# Nanobody variants against holo-[acyl-carrier-protein] synthase

Target, holo-[acyl-carrier-protein] synthase from Pseudomonadota: MIIGIGTDIVKISRIHQALTRFGHRFAEKILTEYEMDRFKKHVQPARYLAKRFAVKEAFSKAMGTGIRSPVTWKNIGTTHYPSGAPRLDFSLTLQELVKSRGITHTHLTVTDEENMAIAFVILERD

Starting nanobody (VHH), numbered sequentially along the chain: QLQLQESGPGLVKPSETLSLTCTVSGGSIYTLAYYWGWIRQPPGKGLEWIGHILYLGLTDYNPSLENRVTISVDTSKNQFSLKLSSVTAADTAVYYCARFGYDESDPPVPLLDYRGQGTLVTVSS

Computed backbone of the complex, before any changes:
């Protein structure tokens, strides 16, 4: 049973402008340690960051909370299955909230085109 | 339509902290498109940029004030604030909250694109 849906669209150019103005301090506000390590190595860092930003926003909308503790930038991450498909990766604190809401399955898709990045999140309970 | 409204005490004693809040209506501060900040105009002088904040909490301050200034944001109330510590008579001014956009220059420069009506703050015993 679907209990939450969220989506977000991010202009990559606005991510790029913030990176130019604030440098890595901007990325450090948004990315987990795992994501930050990948960001530093990424050939298109603004696109990488925009996609992760969109994921965190989409998840916060699916939860119905927006970004507010414990649904925070640093508590929501993205990793991948061996297939390369994206998956959500929660901190221990956020995992407890997710379980308490009865969420048993999460679904994530992410894409980008030209100047836009889009994320879509579905939350299910059995 | 966008409106920015300053609120806070109009009189502050020397050595104390000036504290102002800006309430934003007709638009959201939860955006990467704009910065939110403060400017002031001392009597008989030009506008002085104090600083600004991106809603994620990233700040940029006037170097001459940076050791006394704190700008913060509360996205749940659609508000941002100024605290200026250790005030003196030189801090007497009309204080404006403001929205800043980006210049397309390289490097980009913040551009004032909207300001509130302003509030006079007098530093006096």
């Amino acid at each position: 049973m679907i209990i939450g849906i969220g989506t977000d669209i991010v202009k990559i150019s606005r991510i790029h402008q913030a990176l130019t103005r604030f440098g890595h301090r901007f990325a450090e506000k948004i990315l987990t340690e795992y994501e930050m390590d990948r960001f530093k190595k990424h050939v298109q860092p603004a696109r990488y960051l925009a996609k992760r930003f969109a994921v965190k926003e989409a998840f916060s909308k699916a939860m119905g909370t927006g970004i507010r503790s414990p649904v925070t930038w640093k508590n929501i991450g993205t990793t991948h299955y061996p297939s390369g498909a994206p998956r959500l990766d929660f901190s221990l604190t956020l995992q407890e909230l997710v379980k308490s809401r009865g969420i048993t399955h999460t679904h994530l898709t992410v894409t980008d085109e030209e100047n836009m990045a889009i994320a879509f999140v579905i939350l299910e309970r059995d | 339509q966008l409106q920015l409204q300053e609120s806070g005490p109009g009189l502050v004693k020397p050595s104390e902290t000036l504290s102002l809040t800006c309430t934003v209506s007709g638009g959201s501060i939860y955006t990467l498109a704009y910065y939110w900040g403060w400017i002031r105009q001392p009597p008989g002088k030009g506008l002085e940029w104090i600083g600004h904040i991106l809603y994620l909490g990233l700040t940029d301050y006037n170097p001459s004030l940076e050791n006394r200034v704190t700008i913060s944001v509360d996205t749940s109330k659609n508000q941002f604030s100024l605290k200026l510590s250790s005030v003196t008579a030189a801090d007497t001014a009309v204080y404006y909250c403001a929205r800043f956009g980006y210049d397309e220059s390289d490097p980009p420069v913040p551009l004032l694109d909207y300001r509130g009506q302003g509030t006079l703050v007098t530093v006096s015993s």

Every structure and binding outcome here came from computation, not from experiment.

## CDR3 and CDR2 along the target's helices

The first variant carried P110E, replacing a CDR3 proline that rested against target R21. With the edit in place, the target was predicted to be engaged about as well as by the parent, meaning the best design so far. The glutamate formed a salt bridge with R21, perhaps repaying little more than the cost of shedding water, and was not kept.

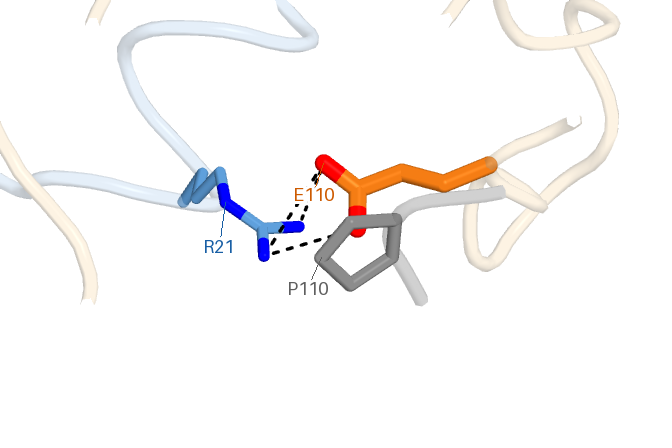
P110E beside target R21, with the old side chain gray, the new one orange and target residues blue. Here and below, any dashes link polar atoms that lie close in one sampled model; the text follows the consensus of the predictions, so the two can differ.

L58G removed a CDR2 side chain that lay against target F22, R25, F26 and K29. Introducing it decreased the predicted affinity. The variant could not be placed reliably, but glycine presumably gave up nonpolar contact and loosened the loop.

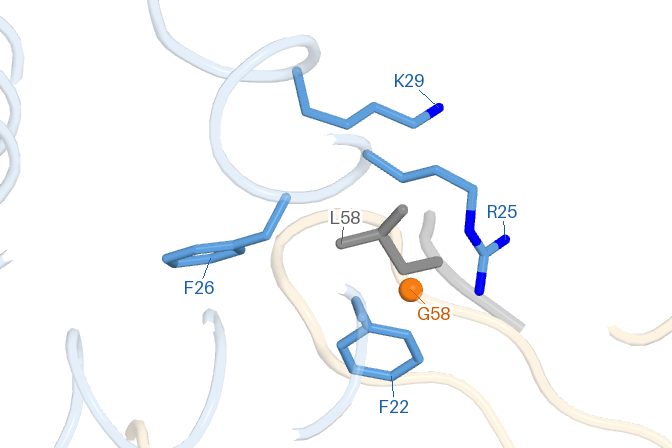
L58G overlaid on the parent's pose, with target F22, R25, F26 and K29.

Y102R replaced the CDR3 tyrosine that touched target Q17. Computed affinity turned out lower, and no dependable pose emerged. A positive charge may have been unwelcome so near target R14 and R21.

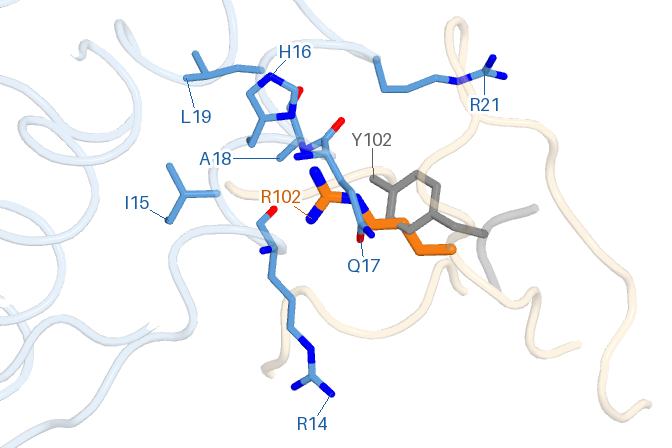
Y102R overlaid on the parent's pose, with target residues including R14, Q17 and R21.

## CDR1 and CDR2 around the aromatic patch

Y30F+Y55I changed two binder tyrosines: Y30 in CDR1, hydrogen-bonded to target E57, and Y55 in CDR2, which grazed target F53, E57 and W73. The target was predicted to be engaged less well than by the parent, with no trustworthy pose. Phenylalanine lacks the hydroxyl for a bond to E57, a plausible cost, though either edit could have been responsible.

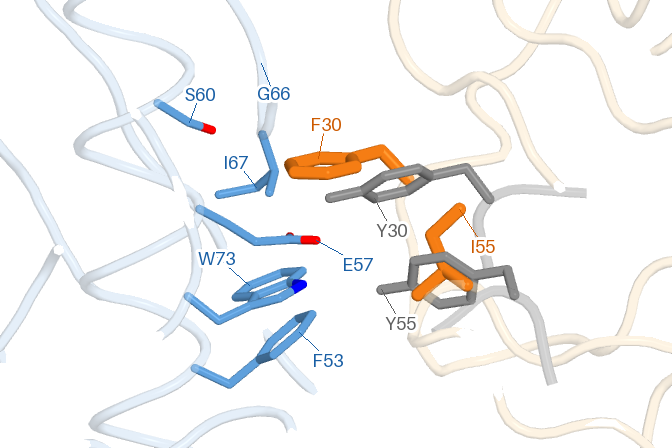
Y30F+Y55I with target residues including F53, E57 and W73.

L32G removed the CDR1 side chain nestled among target R14, I15, F26 and F53. The edit decreased the modelled affinity. The binding geometry was uncertain, but glycine probably left this largely hydrophobic hollow unfilled.

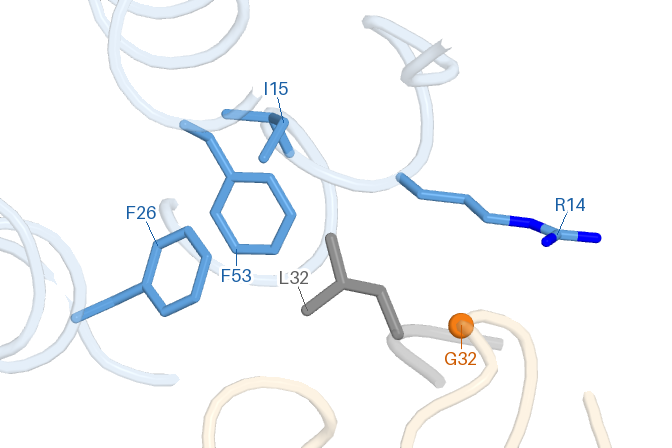
L32G overlaid on the parent's pose, with target R14, I15, F26 and F53.

L58F put an aromatic ring where the binder's leucine met target F22, R25, F26 and K29. Predicted affinity came out lower, without a reliable pose. Since glycine had also cost affinity, this spot seemed to depend on leucine's size and shape as well as its hydrophobicity.

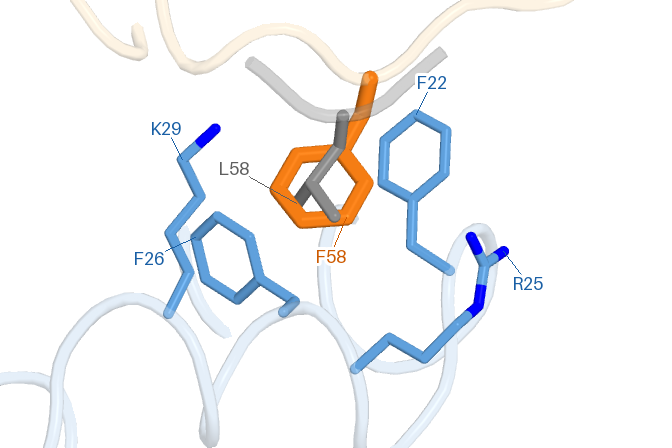
L58F with target F22, R25, F26 and K29.

L54I moved the branch point of a CDR2 side chain lying against target F22 and F26. In the prediction, the target was engaged about as well as by the parent. Isoleucine reached both rings, suggesting that either isomer suited them, and leucine stayed.

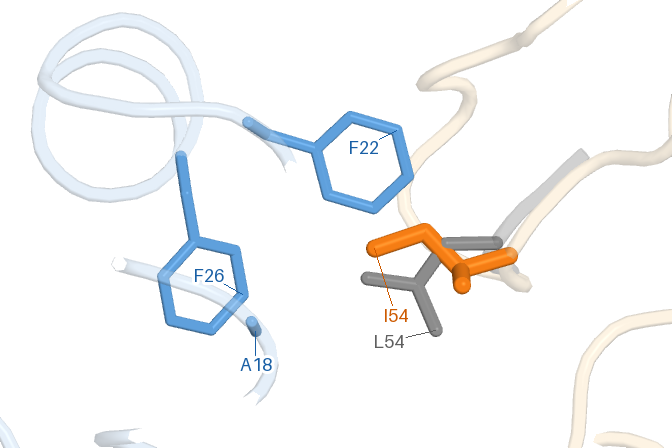
L54I with target A18, F22 and F26.

Y35L replaced a CDR1 tyrosine that contacted target R21 and F22. Introducing it greatly increased the predicted affinity, and this variant became the parent. Leucine touched only F22, so added contacts did not explain the gain. The smaller, wholly nonpolar side chain may have let the binder settle more comfortably against that ring.

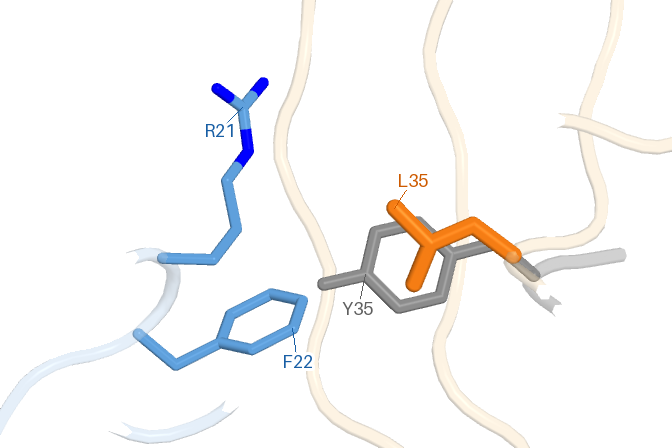
Y35L with target R21 and F22.

T59S trimmed a methyl group from a CDR2 threonine that only brushed target F22 and R25. Computed affinity was essentially unchanged, and the edit was dropped. Serine still grazed R25, so the methyl probably contributed little.

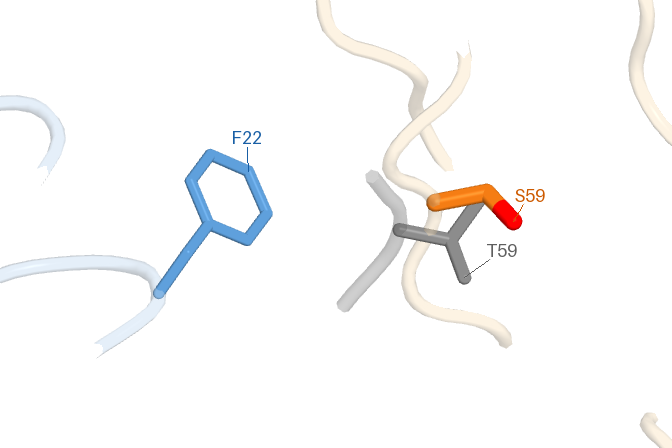
T59S beside target F22.

L56W+L58V enlarged binder L56, which touched target F26 and W73, and shortened L58, which lay against target F22, R25, F26 and K29. With both in place, predicted engagement was far worse than the parent's. No convincing pose was found. Tryptophan may have crowded the patch, or valine fallen short of it, but the effects were not separated.

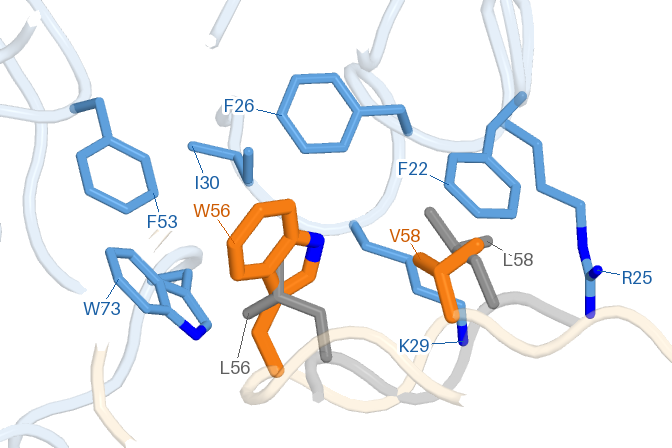
L56W+L58V with target residues including F22, F26, K29 and W73.

L54Y+Y102F altered the binder leucine against target F22 and F26 and the tyrosine against target Q17. The pair decreased the expected affinity. Y54 additionally reached target A18, and F102 reached R21. Binder Y55 gained contact with target F53 and a hydrogen bond to E57, but binder L32 lost target I15, and L56 traded target F26 for K29. The new contacts may not have compensated for the disturbed hydrophobic packing.

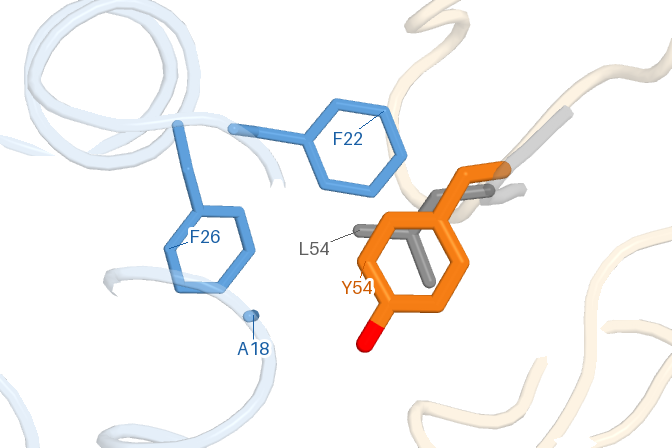
L54Y with target A18, F22 and F26.

## Around target R21 and R25

P110L replaced the CDR3 proline resting on target R21. Predicted affinity turned out higher, and the edit joined Y35L in the parent. Leucine kept the R21 contact, while binder D60 gained one with target F22. Glutamate had made no difference in the earlier parent, so the benefit probably came from nonpolar contact with the arginine's aliphatic stem more than from losing proline.

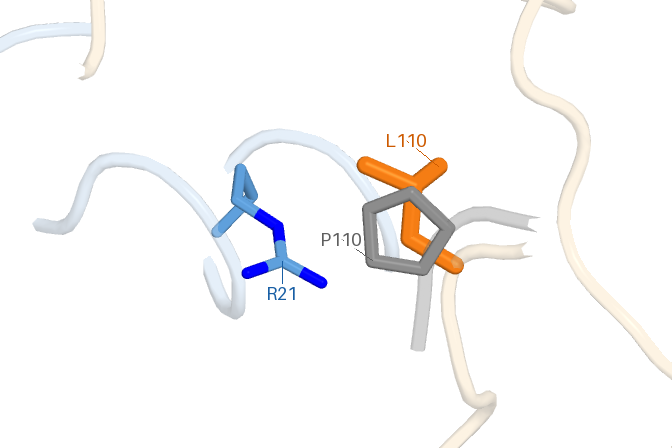
P110L beside target R21.

L58D+T59K put charges into CDR2, where L58 touched target F22, R25, F26 and K29 and T59 now made a backbone hydrogen bond to R25. The target was modelled as engaged about as well as by the parent, which was retained. However, the binder adopted a different pose, with D58 against target P82 and K59 just reaching it. The tie therefore did not show that aspartate suited leucine's original site.

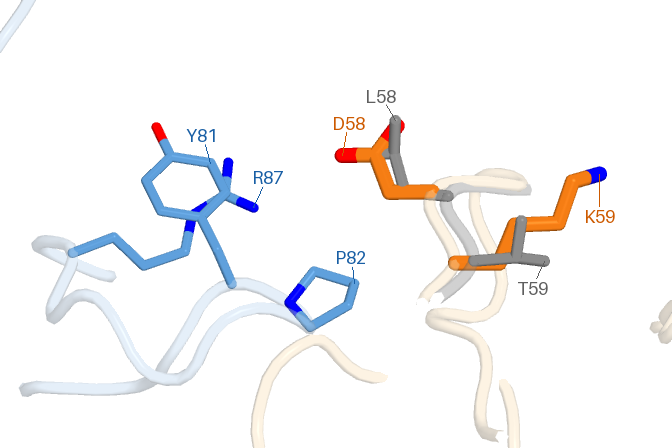
L58D+T59K with target Y81, P82 and R87, the parent overlaid on the new pose.

T59S was tried in this parent too, at the threonine with the backbone hydrogen bond to target R25. It left the predicted affinity about the same and was not carried forward. The bond persisted, consistent with an interaction that did not need the methyl group.

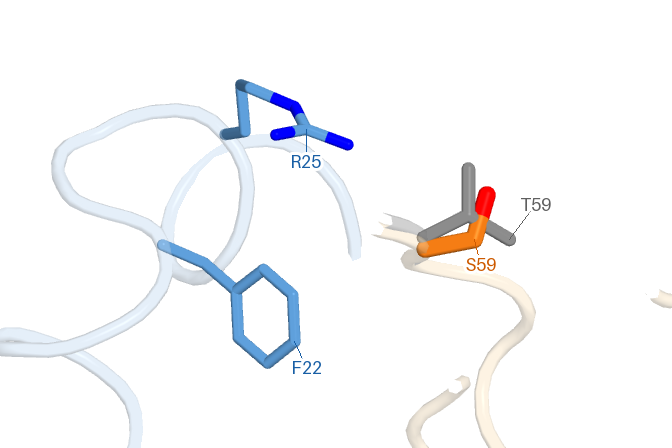
T59S with target F22 and R25.

## CDR1 and CDR3 at the charged borders

A33D+L35Y placed an acid where binder A33 touched target R14 and restored tyrosine where L35 met target F22. Computed affinity turned out far lower. No reliable pose was available to show whether aspartate paired with R14. Reversing Y35L probably accounted for some of the loss, leaving the effect of A33D unknown.

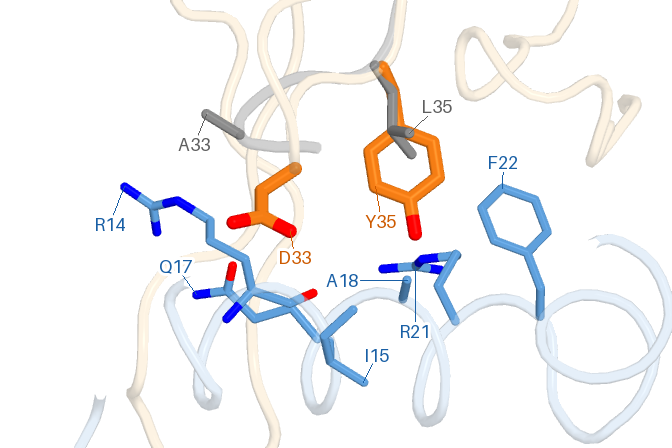
A33D+L35Y overlaid on the parent's pose, with target residues including R14, R21 and F22.

Y30R+P108M replaced the CDR1 tyrosine hydrogen-bonded to target E57 and a CDR3 proline then touching target Q17. With these edits, the target was predicted to be engaged better than by the parent, and both were kept. R30 formed a salt bridge with E57, while M108 lay against target R21 and made a backbone hydrogen bond to it. Binder Y102 gained target R21 and P107 gained target Q17 and T20, although D60 lost target F22. Charge pairing, a resettled CDR3 or both could have helped.

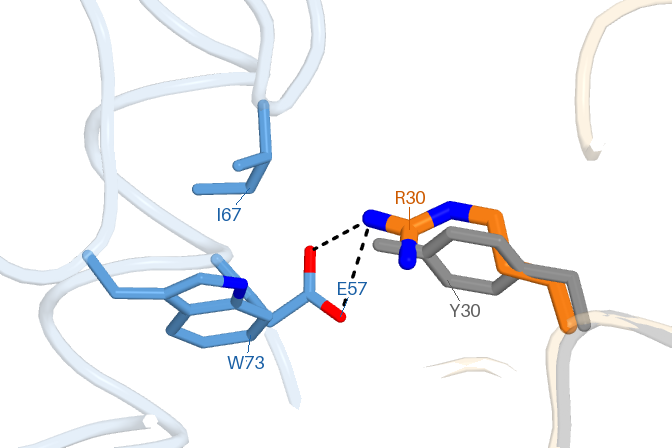
Y30R with target E57, I67 and W73.

L32I reshaped the CDR1 side chain among target R14, I15, F26 and F53. Introducing it left the modelled affinity about level, so the parent stood. Isoleucine kept the same partners and apparently filled the hollow adequately. Elsewhere, binder L56 gained contact with target K29, and T59 lost its bond to target R25.

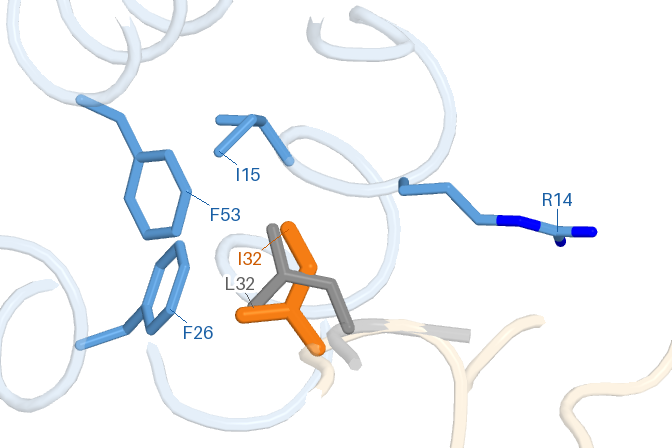
L32I with target R14, I15, F26 and F53.

## The whole interface

The best design combined Y30R+Y35L+P108M+P110L. It had a confidently modelled interface and was predicted to bind far better than the start.

Its sequence: QLQLQESGPGLVKPSETLSLTCTVSGGSIRTLAYLWGWIRQPPGKGLEWIGHILYLGLTDYNPSLENRVTISVDTSKNQFSLKLSSVTAADTAVYYCARFGYDESDPMVLLLDYRGQGTLVTVSS

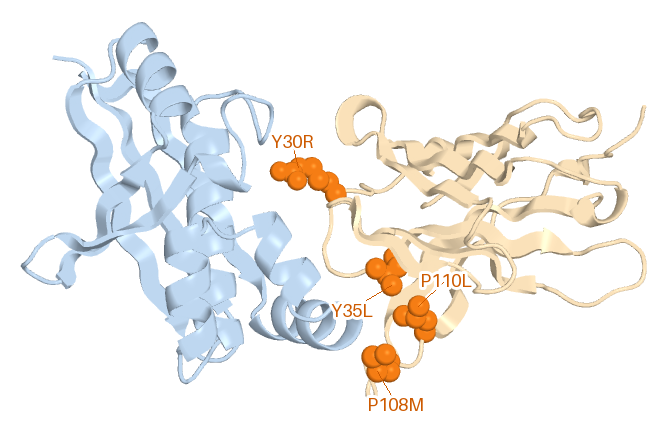
The final complex, with the target pale blue, the binder pale orange and side chains that differ from the start as orange spheres.

The predictions favored medium-sized aliphatic side chains at binder positions 32, 35, 54, 56 and 58, covering target I15, F22, F26, I30, F53 and W73. Leucine suited all of them, with the largest gain at 35, and isoleucine served about as well at 32 and 54.

Around that core, the predictions favored leucine at 110 against target R21 and, tested only together, arginine at 30 facing target E57 and methionine at 108 beside R21. Binder Y102 lay against target Q17 and R21, and A33 against target R14. Binder D60, never edited, ended in a salt bridge with target R25, while position 59 accepted threonine or serine.

The single edits to avoid, by these predictions, were glycine at 32 or 58, phenylalanine at 58, arginine at 102 and a return to tyrosine at 35. Large aromatics at 54 or 56, aspartate at 33 and Y30F+Y55I were also disfavored, though only in paired edits. Overall, fit against the aromatic patch appeared to matter more than simply adding contacts.